Student: The target is the DNA mismatch repair protein MutT from Rhizobiaceae: MNSAFKPQNDMAGWPPENTVFPVARIDLKVITGDHPFHLNEAAAAQENWKREIASNPALYDGRMIFQHRLEVSEQAVAGEGYVTPFSTFMWWRKHRERGGGFHVFAFPVAVSSDGAIIAIRMAQHTANPGQVYCAAGSMDENDIVDNRCDVEGNMRREVLEETGLDLDVAVAEPGYYATHANRSVTLFRIFRFPWTADEMLEKIRAHMLVDEEKEIDGAVAIRSADPTAHRYSSAMPPILAWFFARAEQL

The starting nanobody is: EVQLVESGGGLVQPGGSLTLSCAASGFTSNNIAMAWYRQAPGKKRELVAGIDSDGSAIYMDSVKGRFTISRDNAKNSVYLQMNSLRAEDTAVYYCAAIRFDPDSLRLYWGQGTLVTVSS

Computed backbone of the complex, before any changes:
Amino acid sequence: MNSAFKPQNDMAGWPPENTVFPVARIDLKVITGDHPFHLNEAAAAQENWKREIASNPALYDGRMIFQHRLEVSEQAVAGEGYVTPFSTFMWWRKHRERGGGFHVFAFPVAVSSDGAIIAIRMAQHTANPGQVYCAAGSMDENDIVDNRCDVEGNMRREVLEETGLDLDVAVAEPGYYATHANRSVTLFRIFRFPWTADEMLEKIRAHMLVDEEKEIDGAVAIRSADPTAHRYSSAMPPILAWFFARAEQL
Amino acid sequence: EVQLVESGGGLVQPGGSLTLSCAASGFTSNNIAMAWYRQAPGKKRELVAGIDSDGSAIYMDSVKGRFTISRDNAKNSVYLQMNSLRAEDTAVYYCAAIRFDPDSLRLYWGQGTLVTVSS
């Protein structure tokens, strides 16, 4: 059987999965109305939500920005997102292979003065229980500026809320990078703090004691690319391999 | 393994007193911050009082002057003396600990003990 044609897919031209590449521009538009996946799947999402909250009653069906169309290259990460119930995103996340959307996350990669990446461990009552990654959260309505996602503002807010660290204290390396897998794109930027890993962990401990939201139950200082050192979220191993390989070259 | 076991909860009349205790086991480090939290039905869990390894204590405003947190570092135990109890103090009270290990820190929770303040 000869194929004279292959159908175009909605990730055509994307860099290879699990590689790190620089991104020159970010343009994540927020469109008024309902996400097409939500329009088609809301009933199934609500049935799944009943099961999700039965196993984890602390989950909250908030509103988040969920991408519909997304273009990914070294020139840009550009997309069209919608304010969508978290329950719809959770349903989509369970069946990513069916398509209908994309997820964009932004990682502030916090680096201590002695060269460690500071990551958080998500609390058991969250949607990503026990996973280790950079302090981050879904973009939501608080991150919309001029009908676009404010990626930098989201990173600042999430780091401050989850860890108590202020990204304005750090020196940000120029530019953004990305990696992707399984219809999820992680944007990231390196932030170099003036404190050792121990000092940063102590600041996080002080925050955790008084924090009302309790989104994290720990933090770690990462000093190697070993993907088995912690229960990492899937975006972390490519970033760690890239980061620590670069550090050895310097 | 790390365990936090609360005790001392119960039913008490307004104006009464209770002492909550939390025994911590499985910790290998003395650098442990300990705290009491509470969660009333339908509300978020909130800090009541916390105490660092050096004995420094903090309290939420609504319990200052009525509640006292203390610790016995030799037993890895924390206590909450609750006086002048009010109906709004009704909640499940949770013991928590934050432990440092090399290159990490982690928060641990107990199972909770119910305090009911009712006539």

Tutor: The structures and binding effects are all computed rather than measured, so they may be mistaken.

Student: Numbering sequentially along each chain, the first trial edits the binder's CDR3: Asp103 to Glu and Leu105 to Pro. Is it worth synthesizing for tighter binding?

Tutor: No, it is predicted to bind far worse. In the start, both residues make backbone hydrogen bonds to a target strand, at Ala221 and Ala219 respectively. Asp103 also forms a salt bridge with target Arg223, while Leu105 nestles against a target helix. The variant cannot be placed reliably. Proline lacks a backbone NH, making it a suspect, but either edit could be responsible.

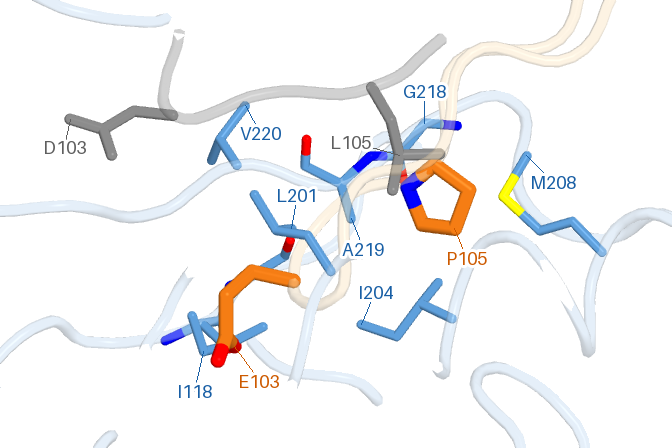
Asp103 to Glu and Leu105 to Pro overlaid on the starting pose, with old side chains gray, new ones orange, and target residues including Ile204 and Ala219 blue. Dashes in these pictures mark polar contacts in a single prediction; the text counts only contacts that most of the models share.

Student: Does Pro102 to Gly, in CDR3, improve affinity?

Tutor: Yes, predicted affinity improves, making this the incumbent, our best design so far. The proline has no steady target contact, and glycine only grazes target Asp198 and Leu201. Elsewhere, binder Asn31 gains hydrogen bonds to target Arg205, and binder Ala33 packs against that arginine, though some CDR3 packing is lost. A more flexible loop may let the binder settle differently.

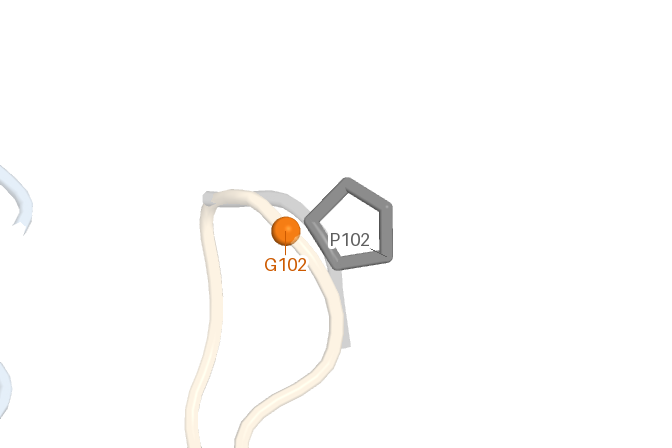
Pro102 to Gly, with no target residue near enough to draw.

Student: Would Leu105 to Phe with Arg106 to Leu disrupt binding?

Tutor: Yes, modelled binding is severely disrupted. Phe105 keeps leucine's contacts and adds target Met208 and Gly218. Leu106 still lies against target Arg121, without the like charge. Both look harmless locally, but binder Asn31 and Ala33 lose their hold on target Arg205, which may matter more.

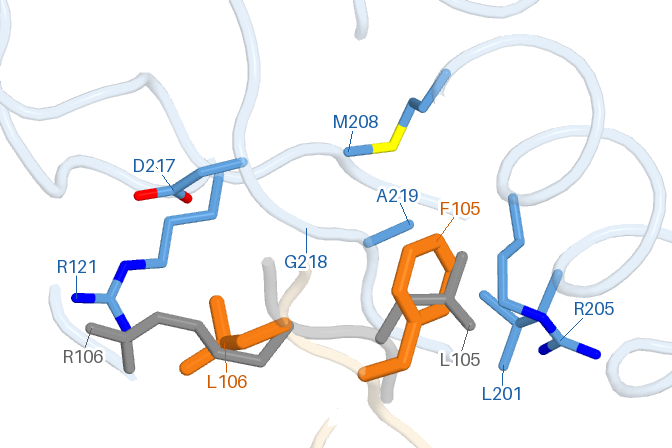
Leu105 to Phe and Arg106 to Leu, near target Arg121, Arg205 and Met208.

Student: Leu105 to Phe alone would impair recognition of the target. True?

Tutor: True, predicted recognition is impaired. Again the ring touches more of the target while CDR1 lets go of target Arg205, so its bulk may shift the binder. The drop is smaller than for the pair, suggesting that Arg106 to Leu adds a cost, at least beside phenylalanine.

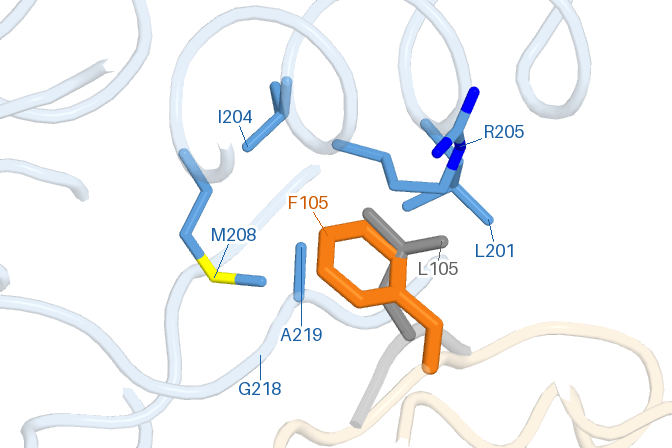
Leu105 to Phe among target Leu201, Ile204, Arg205 and Met208.

Student: Does Ser53 to Phe with Ile98 to Thr retain, exceed or fall short of the incumbent's binding?

Tutor: It falls far short in the prediction. In CDR2, Ser53 brushes target Arg205, whereas phenylalanine finds no steady partner. In CDR3, Ile98 covers target Arg205, Met208 and Leu209, but the smaller, more polar threonine reaches only Arg205. Binder Asn31 also loses its hydrogen bonds. Reduced hydrophobic packing is a plausible cause, though the edits are not separated.

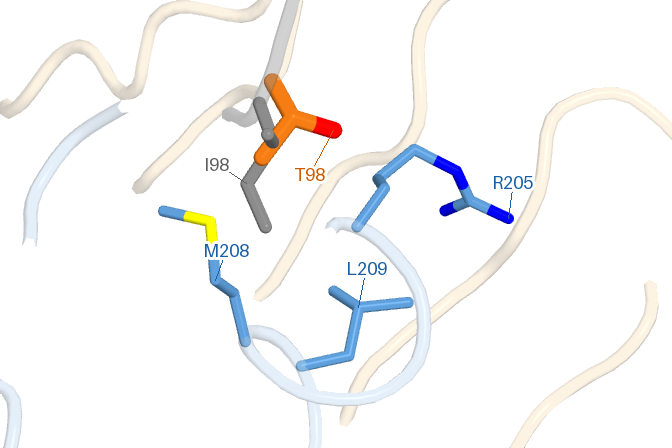
Ile98 to Thr beside target Arg205, Met208 and Leu209.

Student: Is Asn31 to Asp with Gly50 to Met worth making for tighter binding?

Tutor: No, it is expected to bind far worse. Met50 in CDR2 packs against target Leu209, which glycine hardly reaches. Yet Asp31 in CDR1 loses asparagine's hydrogen bonds to target Arg205, despite its complementary charge, and binder Tyr37 loses its bond to target Lys214. Either edit might unsettle the fit.

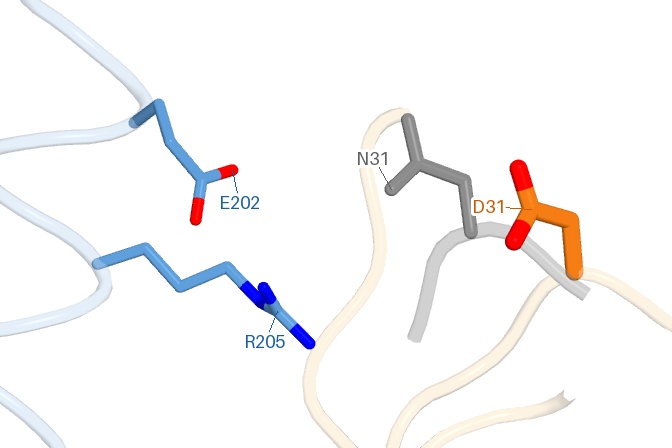
Asn31 to Asp near target Glu202 and Arg205.

Student: Does Leu105 to Pro by itself improve affinity?

Tutor: No, predicted affinity drops sharply. Leucine packs against target Leu201, Ile204 and Arg205 and pairs its backbone with target Ala219. With proline, no dependable binding arrangement emerges. This edit is damaging enough alone, probably because it compromises both the packing and the backbone pairing.

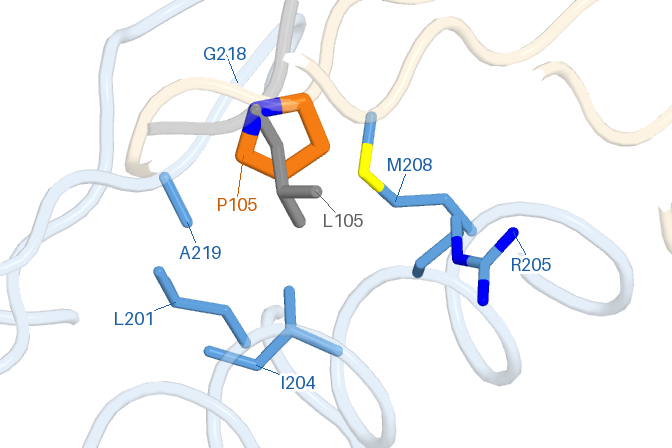
Leu105 to Pro with target Leu201, Ile204, Arg205 and Ala219.

Student: Would Ser53 to Asp with Ile58 to Trp, both in CDR2, disrupt binding?

Tutor: Yes, computed binding suffers greatly. Asp53, like serine, only skims target Arg205. Trp58 trades isoleucine's contact with target Val210 for packing against target Leu209 and a hydrogen bond to its backbone. Meanwhile CDR1 loses its contacts with target Arg205, perhaps because accommodating the large ring moves the binder.

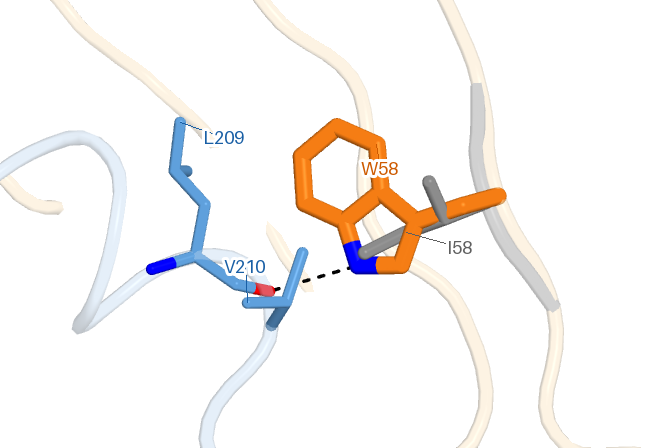
Ile58 to Trp near target Leu209 and Val210, with the old binder overlaid on the new pose.

Student: Ile98 to Tyr with Phe100 to Met, both in CDR3, would impair recognition. True?

Tutor: Not true; predicted recognition improves, and both edits join the incumbent. Tyr98 keeps isoleucine's packing and adds hydrogen bonds, from its backbone to target Arg205 and from its side chain to the backbone of target Met208. Phe100 lies against target Asp198 and Leu201, whereas the flexible Met100 spans Leu201, Glu202 and Arg205. The pair seems to fit this helix better, but neither edit can take sole credit.

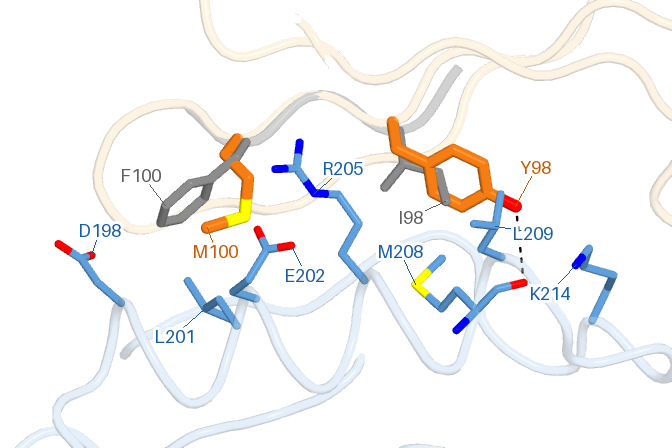
Ile98 to Tyr and Phe100 to Met, with target Leu201, Glu202, Arg205 and Met208.

Student: Does Leu107 to Asp, in CDR3, retain, exceed or fall short of that binding?

Tutor: It exceeds it in the prediction and becomes the incumbent. Like leucine, aspartate contacts target Met208 and Asp217 and pairs with the latter's backbone, but it brings like charges together. Binder Met100 gains contact with target Asp198, while binder Tyr98 loses its bond to target Met208. These contacts do not explain the gain.

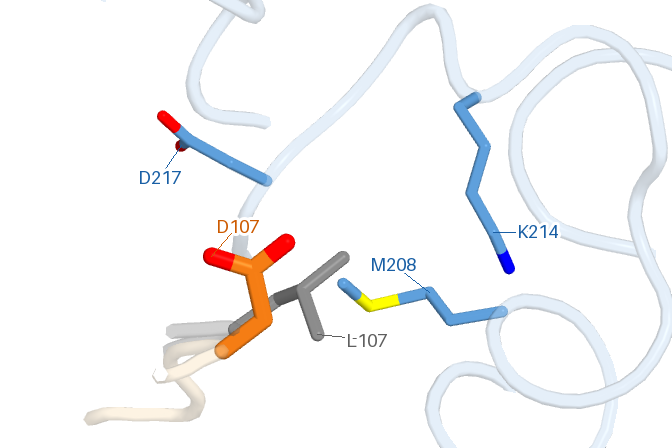
Leu107 to Asp beside target Met208, Lys214 and Asp217.

Student: Is Ala33 to Thr with Leu105 to His worth synthesizing?

Tutor: No, predicted binding is far weaker. Ala33 rests against target Arg205, and Leu105 sits among target Leu201, Ile204 and Met208. The variant has no trustworthy placement, so its contacts are unknown. Polar histidine may suit that greasy patch poorly, though threonine could also crowd CDR1.

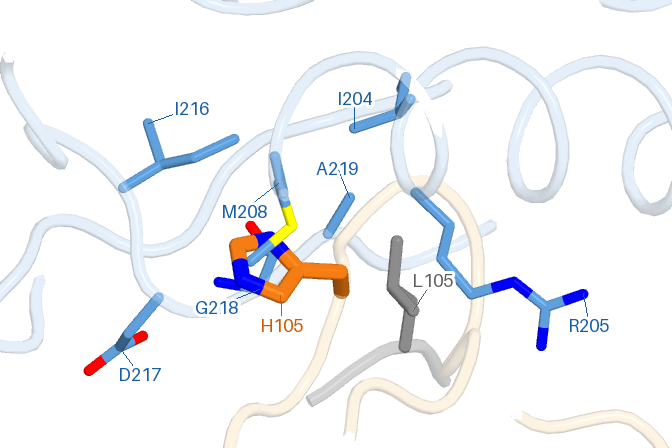
Leu105 to His overlaid on the incumbent's pose, near target Ile204, Arg205 and Met208.

Student: Does Leu105 to Pro with Arg106 to Leu improve affinity?

Tutor: No, modelled affinity falls steeply. The incumbent's Leu105 pairs with target Ala219 and its Arg106 lies against target Arg121, but the variant finds no convincing fit. Given its earlier effect alone, proline probably suffices to explain this.

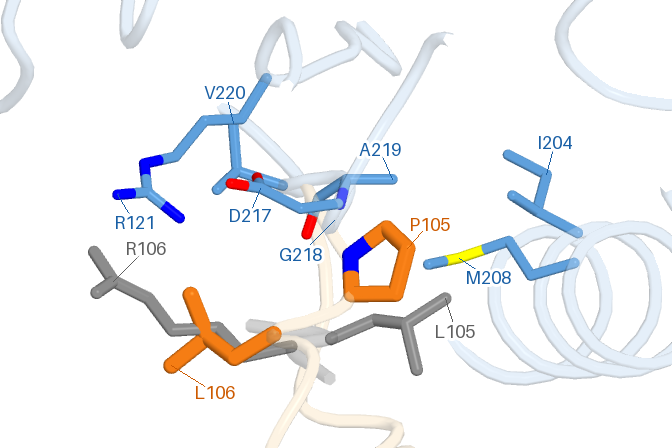
Leu105 to Pro and Arg106 to Leu overlaid on the incumbent's pose, near target Arg121, Met208 and Ala219.

Student: Would Asp103 to Trp disrupt binding?

Tutor: Yes, severe disruption is predicted. Although close to the like charge of target Asp198, Asp103 forms a salt bridge with target Arg223 and a backbone bond with Ala221. With tryptophan, the complex cannot be modelled confidently. Lost charge, added bulk or both could be the reason.

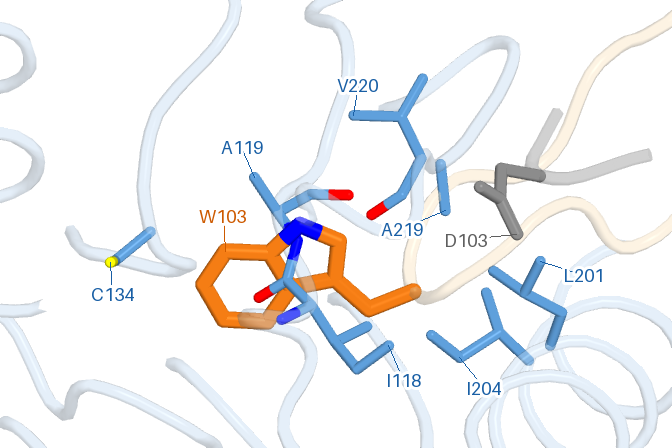
Asp103 to Trp overlaid on the incumbent's pose, near target Leu201, Ala219 and Val220.

Student: Arg106 to Lys would impair recognition. True?

Tutor: Not true; predicted recognition stays about level, and the incumbent keeps arginine. Lysine remains near the positive target Arg121 but swaps packing against it for a salt bridge with target Asp217. The loss and gain may cancel.

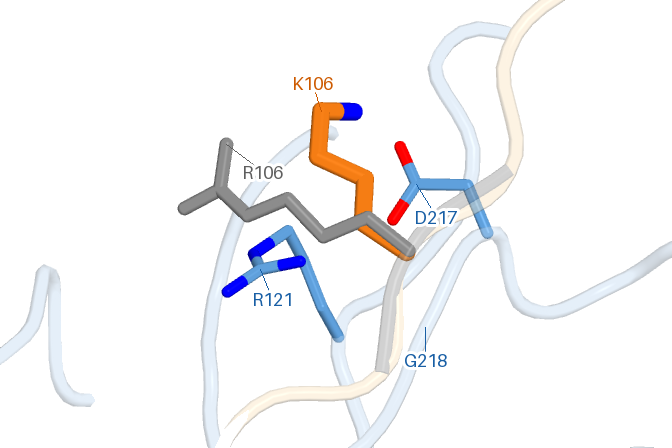
Arg106 to Lys with target Arg121, Asp217 and Gly218.

Student: Does Met100 to Tyr with Leu105 to Met retain, exceed or fall short of the incumbent's binding?

Tutor: It is predicted to fall far short. Tyr100 gains hydrogen bonds to target Glu202 but leaves Asp198. Met105 keeps the backbone pairing but loses packing against target Leu201 and Ala219. Binder Asn31 and Tyr98 also lose their bonds to target Arg205. The new bonds apparently cannot make up for these losses.

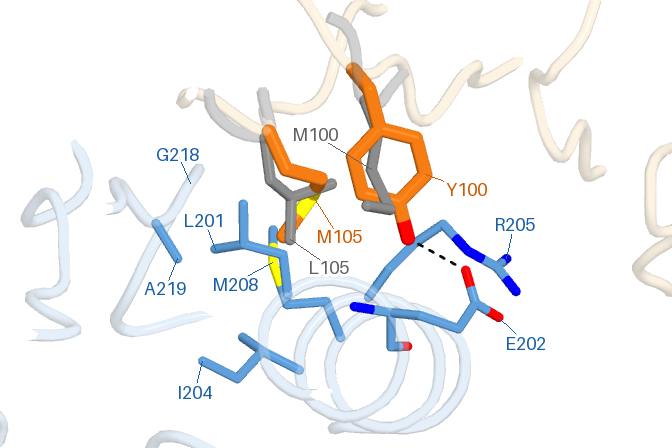
Met100 to Tyr and Leu105 to Met, near target Leu201, Glu202 and Arg205.

Student: Is Asp103 to Asn with Ser104 to Arg worth making?

Tutor: No, it is expected to bind far worse, and its placement is uncertain. Asparagine removes the charge that pairs with target Arg223. Arginine replaces a serine that only grazes target Leu201, Ala219 and Val220. Together they make the loop more positive, which may be unwelcome near target Arg223.

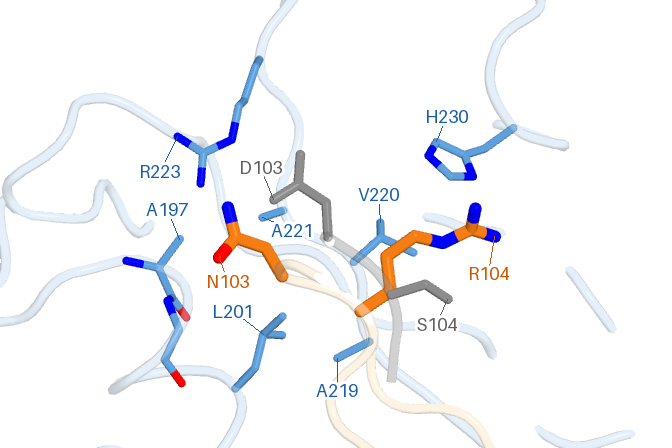
Asp103 to Asn and Ser104 to Arg overlaid on the incumbent's pose, near target Asp198, Val220 and Arg223.

Student: Does Ser104 to Met improve affinity?

Tutor: No, predicted affinity is about the same, so the incumbent stands. Methionine packs against target Val220, which serine merely brushes, but that contact seems to add little.

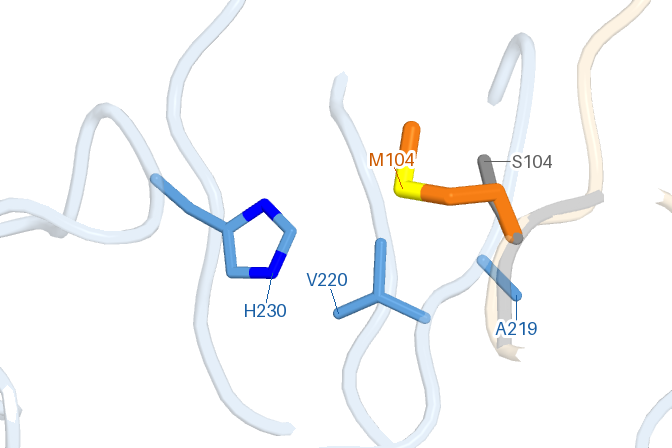
Ser104 to Met beside target Ala219, Val220 and His230.

Student: Which design is best overall?

Tutor: The one carrying Ile98 to Tyr, Phe100 to Met, Pro102 to Gly and Leu107 to Asp. It is predicted to bind far better than the start, with a confidently modelled interface: EVQLVESGGGLVQPGGSLTLSCAASGFTSNNIAMAWYRQAPGKKRELVAGIDSDGSAIYMDSVKGRFTISRDNAKNSVYLQMNSLRAEDTAVYYCAAYRMDGDSLRDYWGQGTLVTVSS

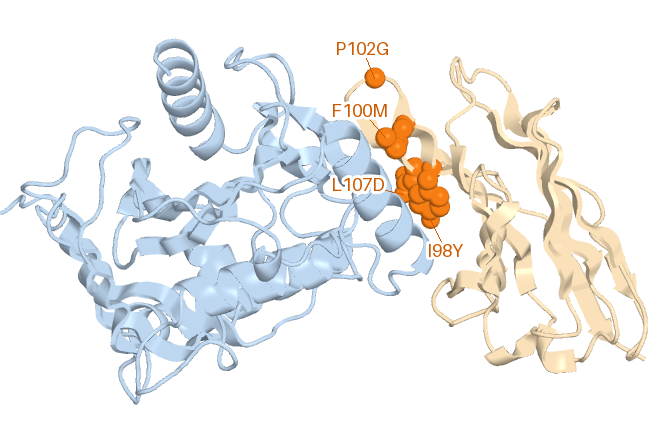
The whole final complex, with the target pale blue, the binder pale orange and side chains that differ from the start as orange spheres.

Student: What does this target want from a binder?

Tutor: The predictions favor a CDR3 whose backbone, at positions 103, 105 and 107, pairs with the target strand from Asp217 to Ala221 while its side chains cover the neighboring helix. In the binder, they favor leucine at 105 for the hydrophobic patch, aspartate at 103 for target Arg223, flexible glycine at 102, and Tyr98 together with Met100 along the helix. Aspartate is preferred to leucine at 107, for unclear reasons. Binder Asn31, Ala33 and Asp52 gather around target Arg205, while framework Tyr37 and Trp109 meet target Lys214.

Lysine at binder position 106 and methionine at 104 look tolerable. The predictions argue against proline or phenylalanine at 105, tryptophan at 103, and combinations that pull CDR1 away from target Arg205, even when they add contacts elsewhere.